# Nanobody design against a DUF503 domain-containing protein

The target was a DUF503 domain-containing protein from Calditerrivibrio nitroreducens.

Target sequence: MLIGSLLLKMNIPAARTLKDKRSVINSLKAKLRNKFNVSVAEVGDKDFWQSAEIAIVVVGDESALIDSQLQEVIKFVENTRDAFIVDIQQEIF

Starting nanobody, numbered sequentially along the chain: QVQLQESGGGLVQAGGSLRLSCAASGSIFRVLSMGWYRQAPGKQRELVAHSSSLGNLYYADSVKGRFTISRDNAKNTVYLQMNSLKPEDTAVYYCNALIYLESGSFEVYWGQGTQVTVSS

Every structure and binding outcome described here was predicted by computation, and none was measured.

## Round 1: F106Y

The binder's F106, in CDR3, lay against target I74, I88 and Q90. The F106Y change seemed to do nothing for predicted binding and was not kept. Tyrosine retained those contacts and added a hydrogen bond to target Q71, which may only have repaid the cost of taking polar groups out of water.

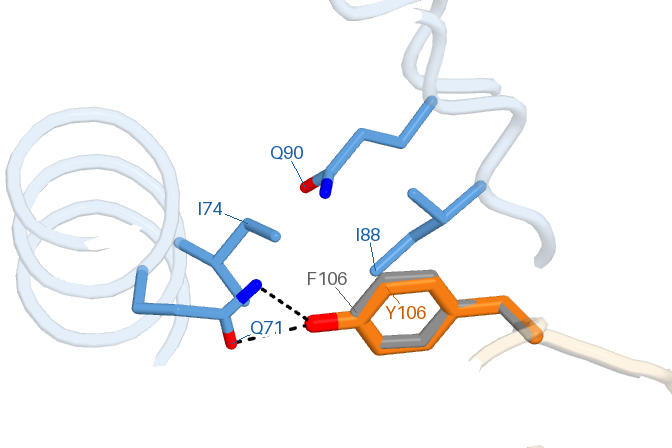
F106Y beside target Q71, I74, I88 and Q90, with the old side chain gray, the new one orange and target residues blue. Each close-up shows one of several predicted models, with close polar atoms joined by dashes; some don't hold up in repeat predictions, and the text doesn't count them.

## Round 2: S52F, Y58S, L98V

In CDR2, S52 grazed target E78 and Y58 rested on P13, while L98 in CDR3 lay along the target strand at I85, D87 and I88. Together, the edits sharply reduced predicted binding. The variant could not be placed reliably on the target. Added bulk at 52 or shorter side chains at 58 and 98 could have been responsible.

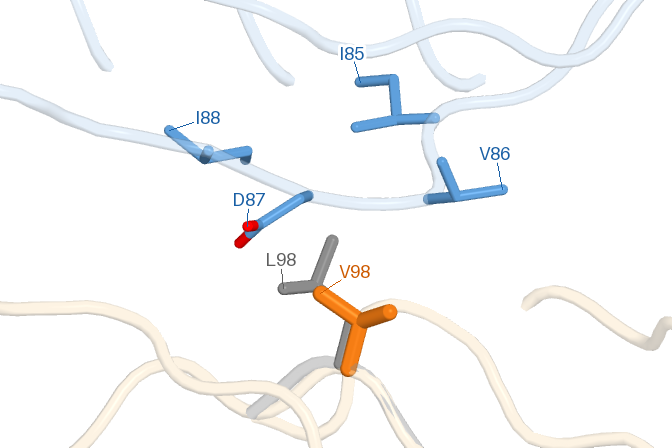
L98V near target I85, V86, D87 and I88, with the variant overlaid on the earlier pose.

## Round 3: L32V, Y58K, Y100E

L32 in CDR1 leaned on target E78, Y58 touched P13, and Y100 in CDR3 only brushed D67 and Q71. Engineered into the working design, these edits loosened modelled binding.

V32 and K58 kept their partners, but E100 found no lasting contact. As the pose shifted, binder Y37 and N96 reached target V86 and the F106 backbone bonded to Q71, while L54 left E78 and L98 left I85 and I88. Those losses, or placing an acid near target D67, may have outweighed the gains.

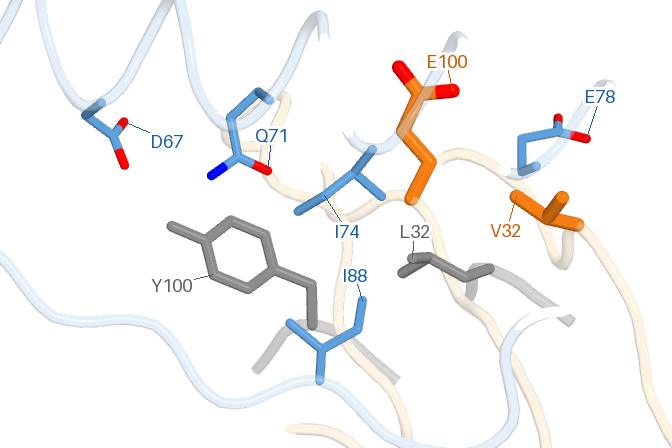
L32V and Y100E with target D67, Q71, I74, E78 and I88.

## Round 4: Y58V, L98F, F106T

These edits replaced the binder residues covering target P13 (Y58), I85, D87 and I88 (L98), and I74, I88 and Q90 (F106). The binder carrying them was predicted to underperform the working design by a wide margin. No dependable pose emerged. Enlarging one CDR3 side chain while shrinking another might have spoiled the fit around target I88, though Y58V could also have contributed.

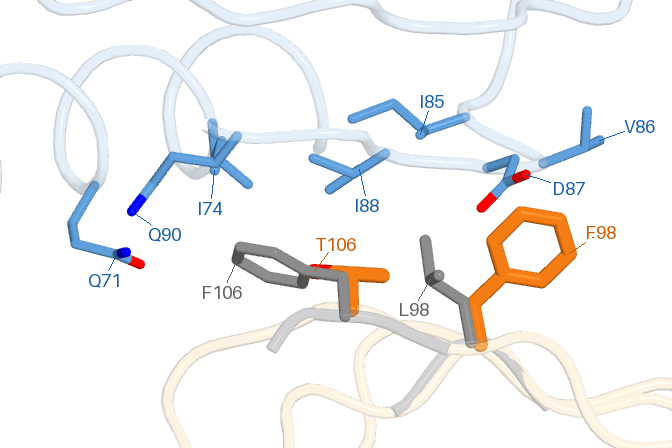
L98F and F106T near target I74, I85, D87, I88 and Q90, with the variant overlaid on the earlier pose.

## Round 5: L54I, Y58W, V108H

L54 in CDR2 sat against target E78 and N79, Y58 against P13, and V108 in CDR3 against D87. Against the target, this variant performed far worse in prediction than the working design. Its placement was too uncertain for contacts to explain why. Each edit altered branching or added bulk at an existing contact, so poor fit was plausible.

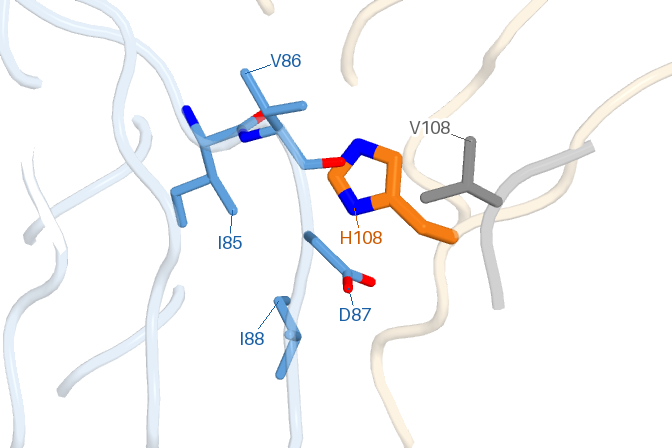
V108H near target I85, V86, D87 and I88.

## Round 6: S33W

The binder's S33, in CDR1, made only glancing contact with target I85. Binding was modelled for S33W, and the edit hurt it. Tryptophan lay against target V86 and hydrogen-bonded to the I85 backbone. These apparent gains did not explain the decline, although so large a ring may have been hard to accommodate beside the strand.

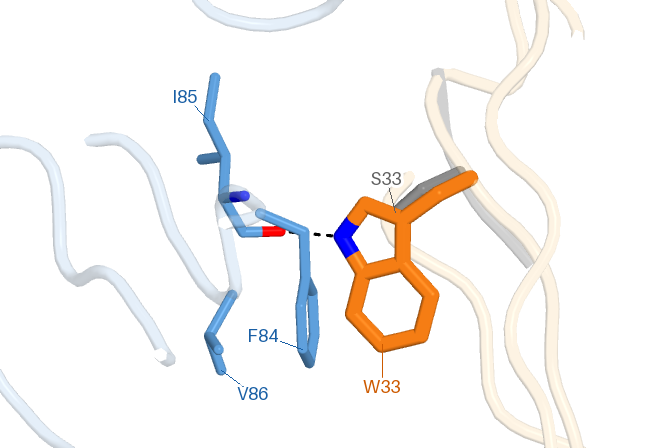
S33W beside target F84, I85 and V86.

## Round 7: V108F

The binder's V108 touched the target strand at D87. The V108F change seemed to hurt predicted binding. Phenylalanine spread across target I85, V86 and D87, and the pose moved. Binder Y37 gained V86 and S53 drew closer to E78, but R30 lost its salt bridge to E78, and L32 and L54 lost touch with it too. The ring probably gained strand contact at the expense of the helix.

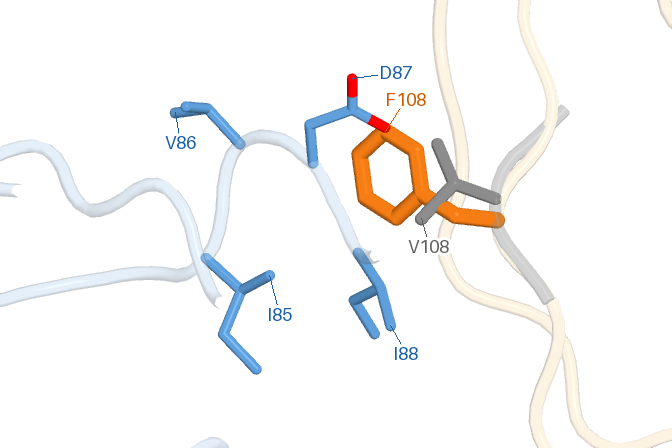
V108F with target I85, V86, D87 and I88, with the old binder overlaid on the new pose.

## Round 8: V108N

Here the valine beside target D87 became a polar residue of similar size. What V108N did, basically, was leave predicted binding as it was, so it was not kept. Asparagine hydrogen-bonded to the target's V86 backbone, and binder N56 made more contact with N79. A small polar group apparently could substitute for valine's packing in this pose.

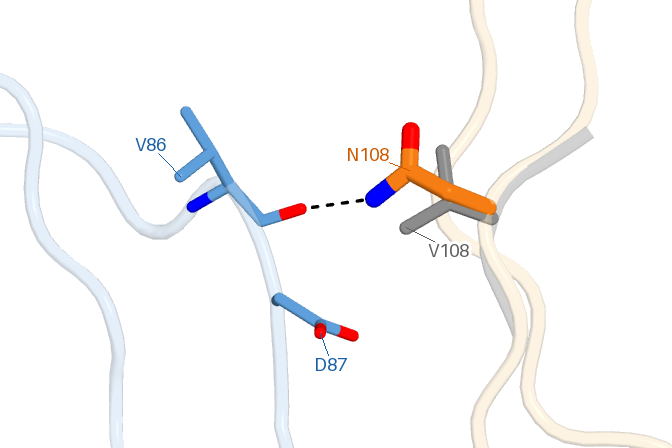
V108N beside target V86 and D87.

## Round 9: N56R, Y58R, S103D

N56 in CDR2 hydrogen-bonded to the backbone of target E78 and N79, Y58 rested on P13, and S103 in CDR3 had no regular partner. Introduced into the working design, the edits greatly loosened predicted binding. No trustworthy pose remained. The new arginines might have been repelled by target R81, but the edits were not separated.

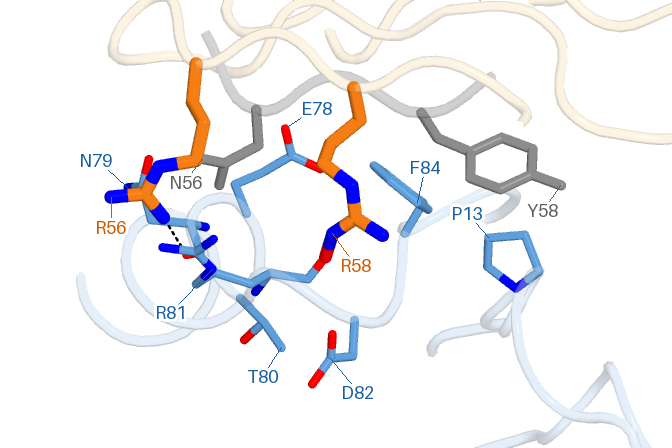
N56R and Y58R near target P13, E78, N79, R81 and F84.

## Round 10: N56D, Y100Q, V108R

Binder N56 held the backbone of target E78 and N79, Y100 skimmed D67 and Q71, and V108 touched D87. The binder carrying these edits underperformed the working design in modelled binding.

D56 formed a salt bridge with target R81, Q100 hydrogen-bonded to Q71, and R108 lay against D87 without forming a salt bridge. Binder F106 exchanged Q90 for Q71. The new polar contacts may not have compensated for N56's lost backbone bonds or the bulk at 108.

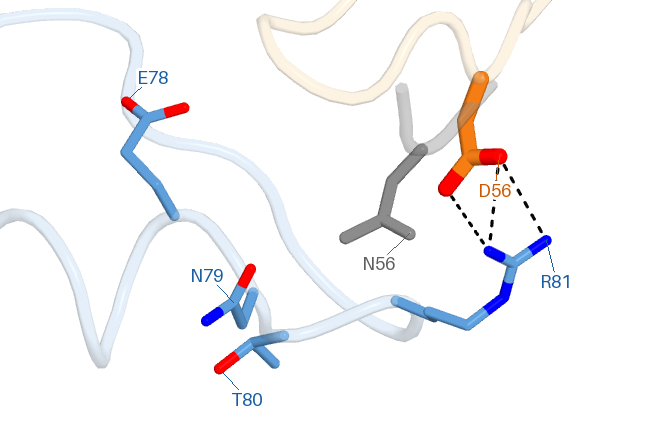
N56D near target E78, N79, T80 and R81.

## Round 11: R30T, N56T, L98Y

R30 in CDR1 formed a salt bridge with target E78, N56 bonded to the E78 and N79 backbone, and L98 covered I85, D87 and I88. This variant was predicted to perform far worse than the working design, and it had no convincing pose. Every variant that replaced L98 ended this way, suggesting a close fit there, but each also carried other edits.

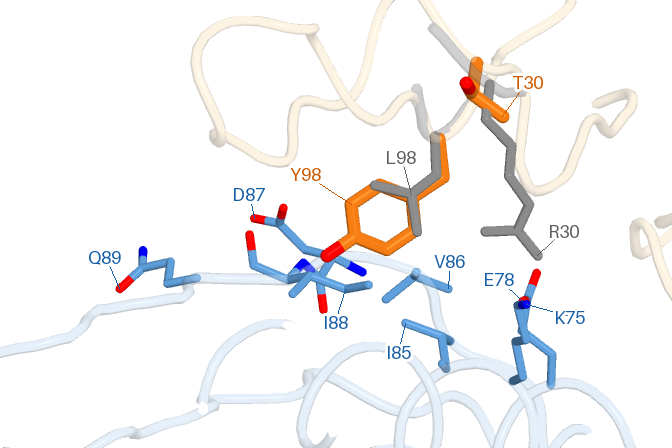
L98Y and R30T near target K75, E78, I85, D87 and I88, with the variant overlaid on the earlier pose.

## Round 12: V108R

Arginine now replaced the binder's valine beside target D87 with no accompanying edits. Binding was computed for V108R, which hurt it badly. The binder could not be positioned reliably, so a nearby acid was evidently not enough to favor this long, charged side chain. Round 10 had included the same edit with a milder penalty, suggesting that its effect depended on context.

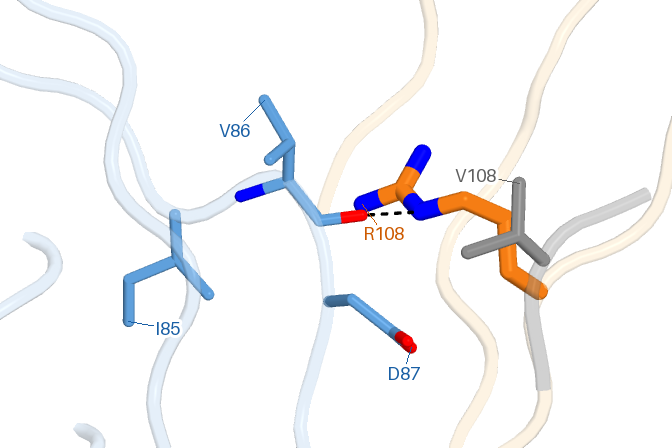
V108R near target I85, V86 and D87.

## Round 13: S52Y

The binder's S52 lay just within reach of target E78. The S52Y change seemed to hurt modelled binding. Tyrosine settled against target F84, but binder L47 and H50 lost that ring, and binder D61 lost its salt bridge to R16. The new side chain probably displaced more useful contacts than it supplied.

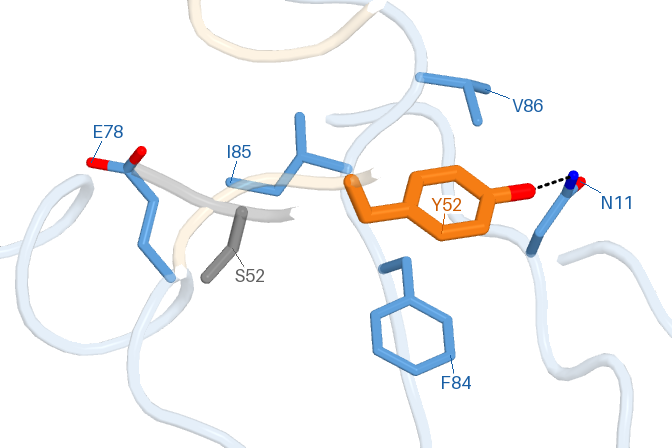
S52Y with target N11, E78, F84, I85 and V86.

## Round 14: Y58N

The binder's Y58 rested on P13 in a target loop. What Y58N did was boost predicted binding by a large margin, and the variant became the working design.

Asparagine touched both P13 and F84, and the pose shifted. Framework Y37 reached target V86 and Q44 reached F48, while binder K64 came near the like-charged R16. R30 lost its bridge to target E78, and L54 left E78 and N79. A compact side chain may have let the binder seat better along the strand. Serine and valine had shown no such benefit, though their companion edits could have masked one.

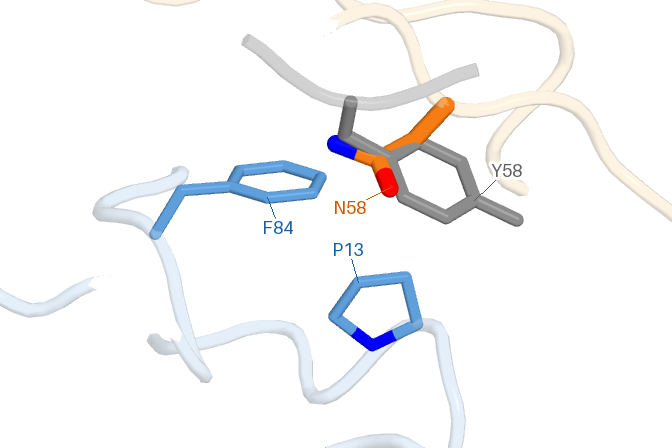
Y58N beside target P13 and F84.

## Round 15: R30S

In the new pose, the binder's R30 had no persistent target contact. Engineered into the working design, R30S preserved predicted binding without improving it and was not carried forward. Serine found no partner either, consistent with this position having left the interface.

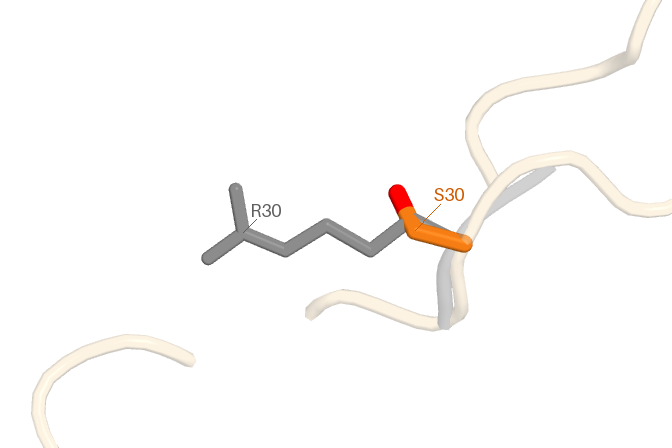
R30S, with no target residue close enough to draw.

## Round 16: H50A, F106L, V108K

H50 in CDR2 lay against target F84. F106 now touched Q71, I74 and K75, with its backbone bonded to Q71 and Q90, and V108 covered V86, D87 and I88. The binder carrying these edits fell far short of the working design in predicted binding.

It adopted a different pose. A50 merely grazed target V86, and L106 touched I74 and I88, keeping the backbone bond to Q71 but not Q90. K108 formed a salt bridge with D87 and bonded to the I88 backbone. Those polar gains probably could not replace the packing lost with the rings and the valine.

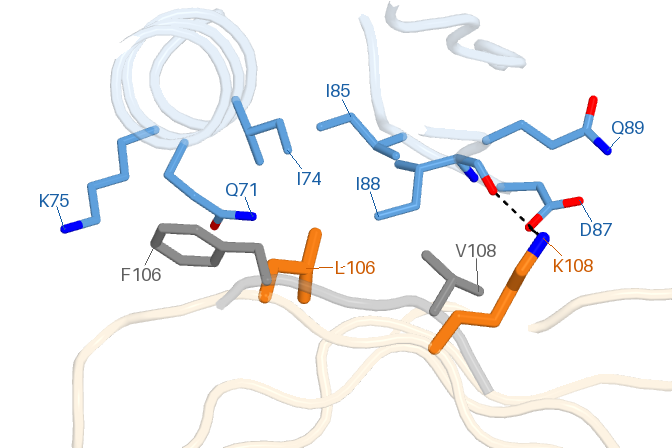
F106L and V108K with target Q71, I74, K75, D87 and I88.

## Round 17: L32K, S103T, S105T

Binder L32 now only brushed target E78. In CDR3, S103 had no stable contact and S105 grazed Q71. Against the target, this variant was predicted to perform better than the working design, and it took that design's place.

K32 lay along target E78 and formed a salt bridge with it, T105 rested on Q71, and T103 stayed free. Binder Q44 lost F48, and W110 lost its packing against D87. Restoring a charged partner for E78 was a plausible cause of the gain, although no edit was tested alone.

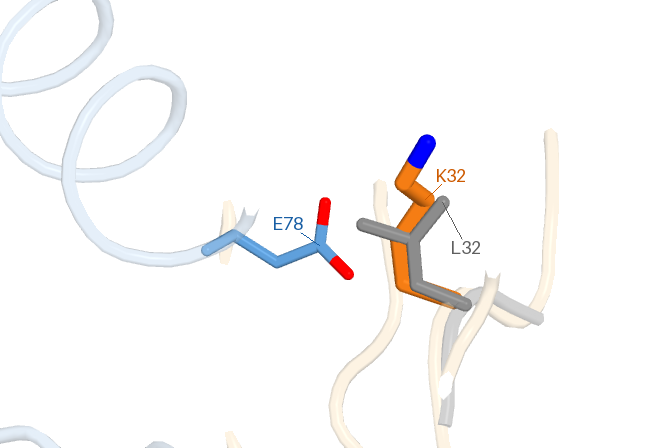
L32K beside target E78.

## Round 18: N58Q, G104A, V108L

Binder N58 touched target P13 and F84, G104 in CDR3 skimmed Q71, and V108 covered V86, D87 and I88. Binding was modelled for these slightly larger side chains, which together hurt it, so the working design stood.

Q58 kept P13 but lost F84, A104 had no lasting contact, and L108 kept valine's partners. The K32 salt bridge to target E78 and the F106 backbone bond to Q90 disappeared. Small increases in bulk may have disturbed the fit across the interface.

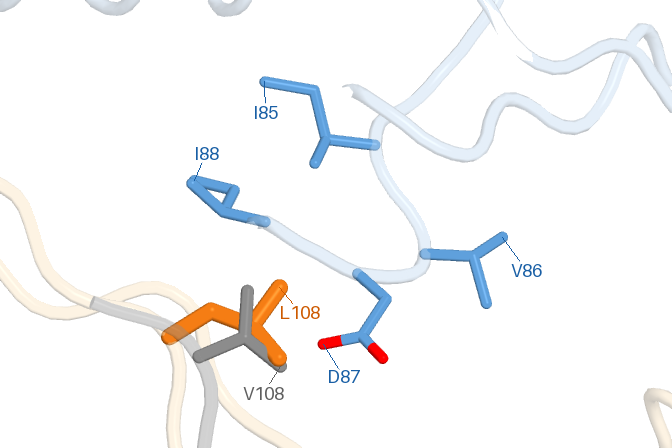
V108L beside target I85, V86, D87 and I88.

## The final design

The best design came from round 17 and carried L32K, Y58N, S103T and S105T. Its interface was modelled with confidence, and its predicted binding was far better than that of the starting nanobody.

Final sequence: QVQLQESGGGLVQAGGSLRLSCAASGSIFRVKSMGWYRQAPGKQRELVAHSSSLGNLNYADSVKGRFTISRDNAKNTVYLQMNSLKPEDTAVYYCNALIYLETGTFEVYWGQGTQVTVSS

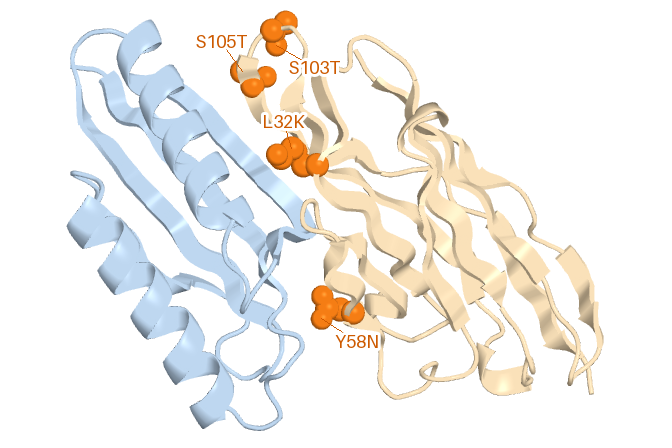
The final complex, with the target pale blue, the binder pale orange and side chains that differ from the start as orange spheres.

## What the target wants from a binder

The predictions favored close coverage of the target strand from F84 to I88. Binder L47, H50 and N58 surrounded F84, while Y37, V108 and W110 covered V86. N96 hydrogen-bonded to the V86 backbone and W110 to D87. Asparagine at 58, also touching P13, gave the clearest single gain. Position 108 suited a compact side chain, with valine retained and asparagine tolerated in the starting pose.

On the target helix, the models favored a positive partner and packing for E78, supplied by binder K32 and L98, with a hydrogen bond from S53. F106 placed an aromatic ring against I74 and K75 and bonded through its backbone to Q71 and Q90, with T105 alongside Q71. Binder D61 paired with target R16, though the nearby like charge of binder K64 remained untested.

The predictions disfavored large aromatics at binder positions 33, 52 and 108, and arginine at 108 despite the neighboring target D87. Replacing L98 looked risky, on evidence from combined edits only. Extra contacts at an edited residue often accompanied weaker predicted binding, so the models favored side chains that let the binder engage both strand and helix.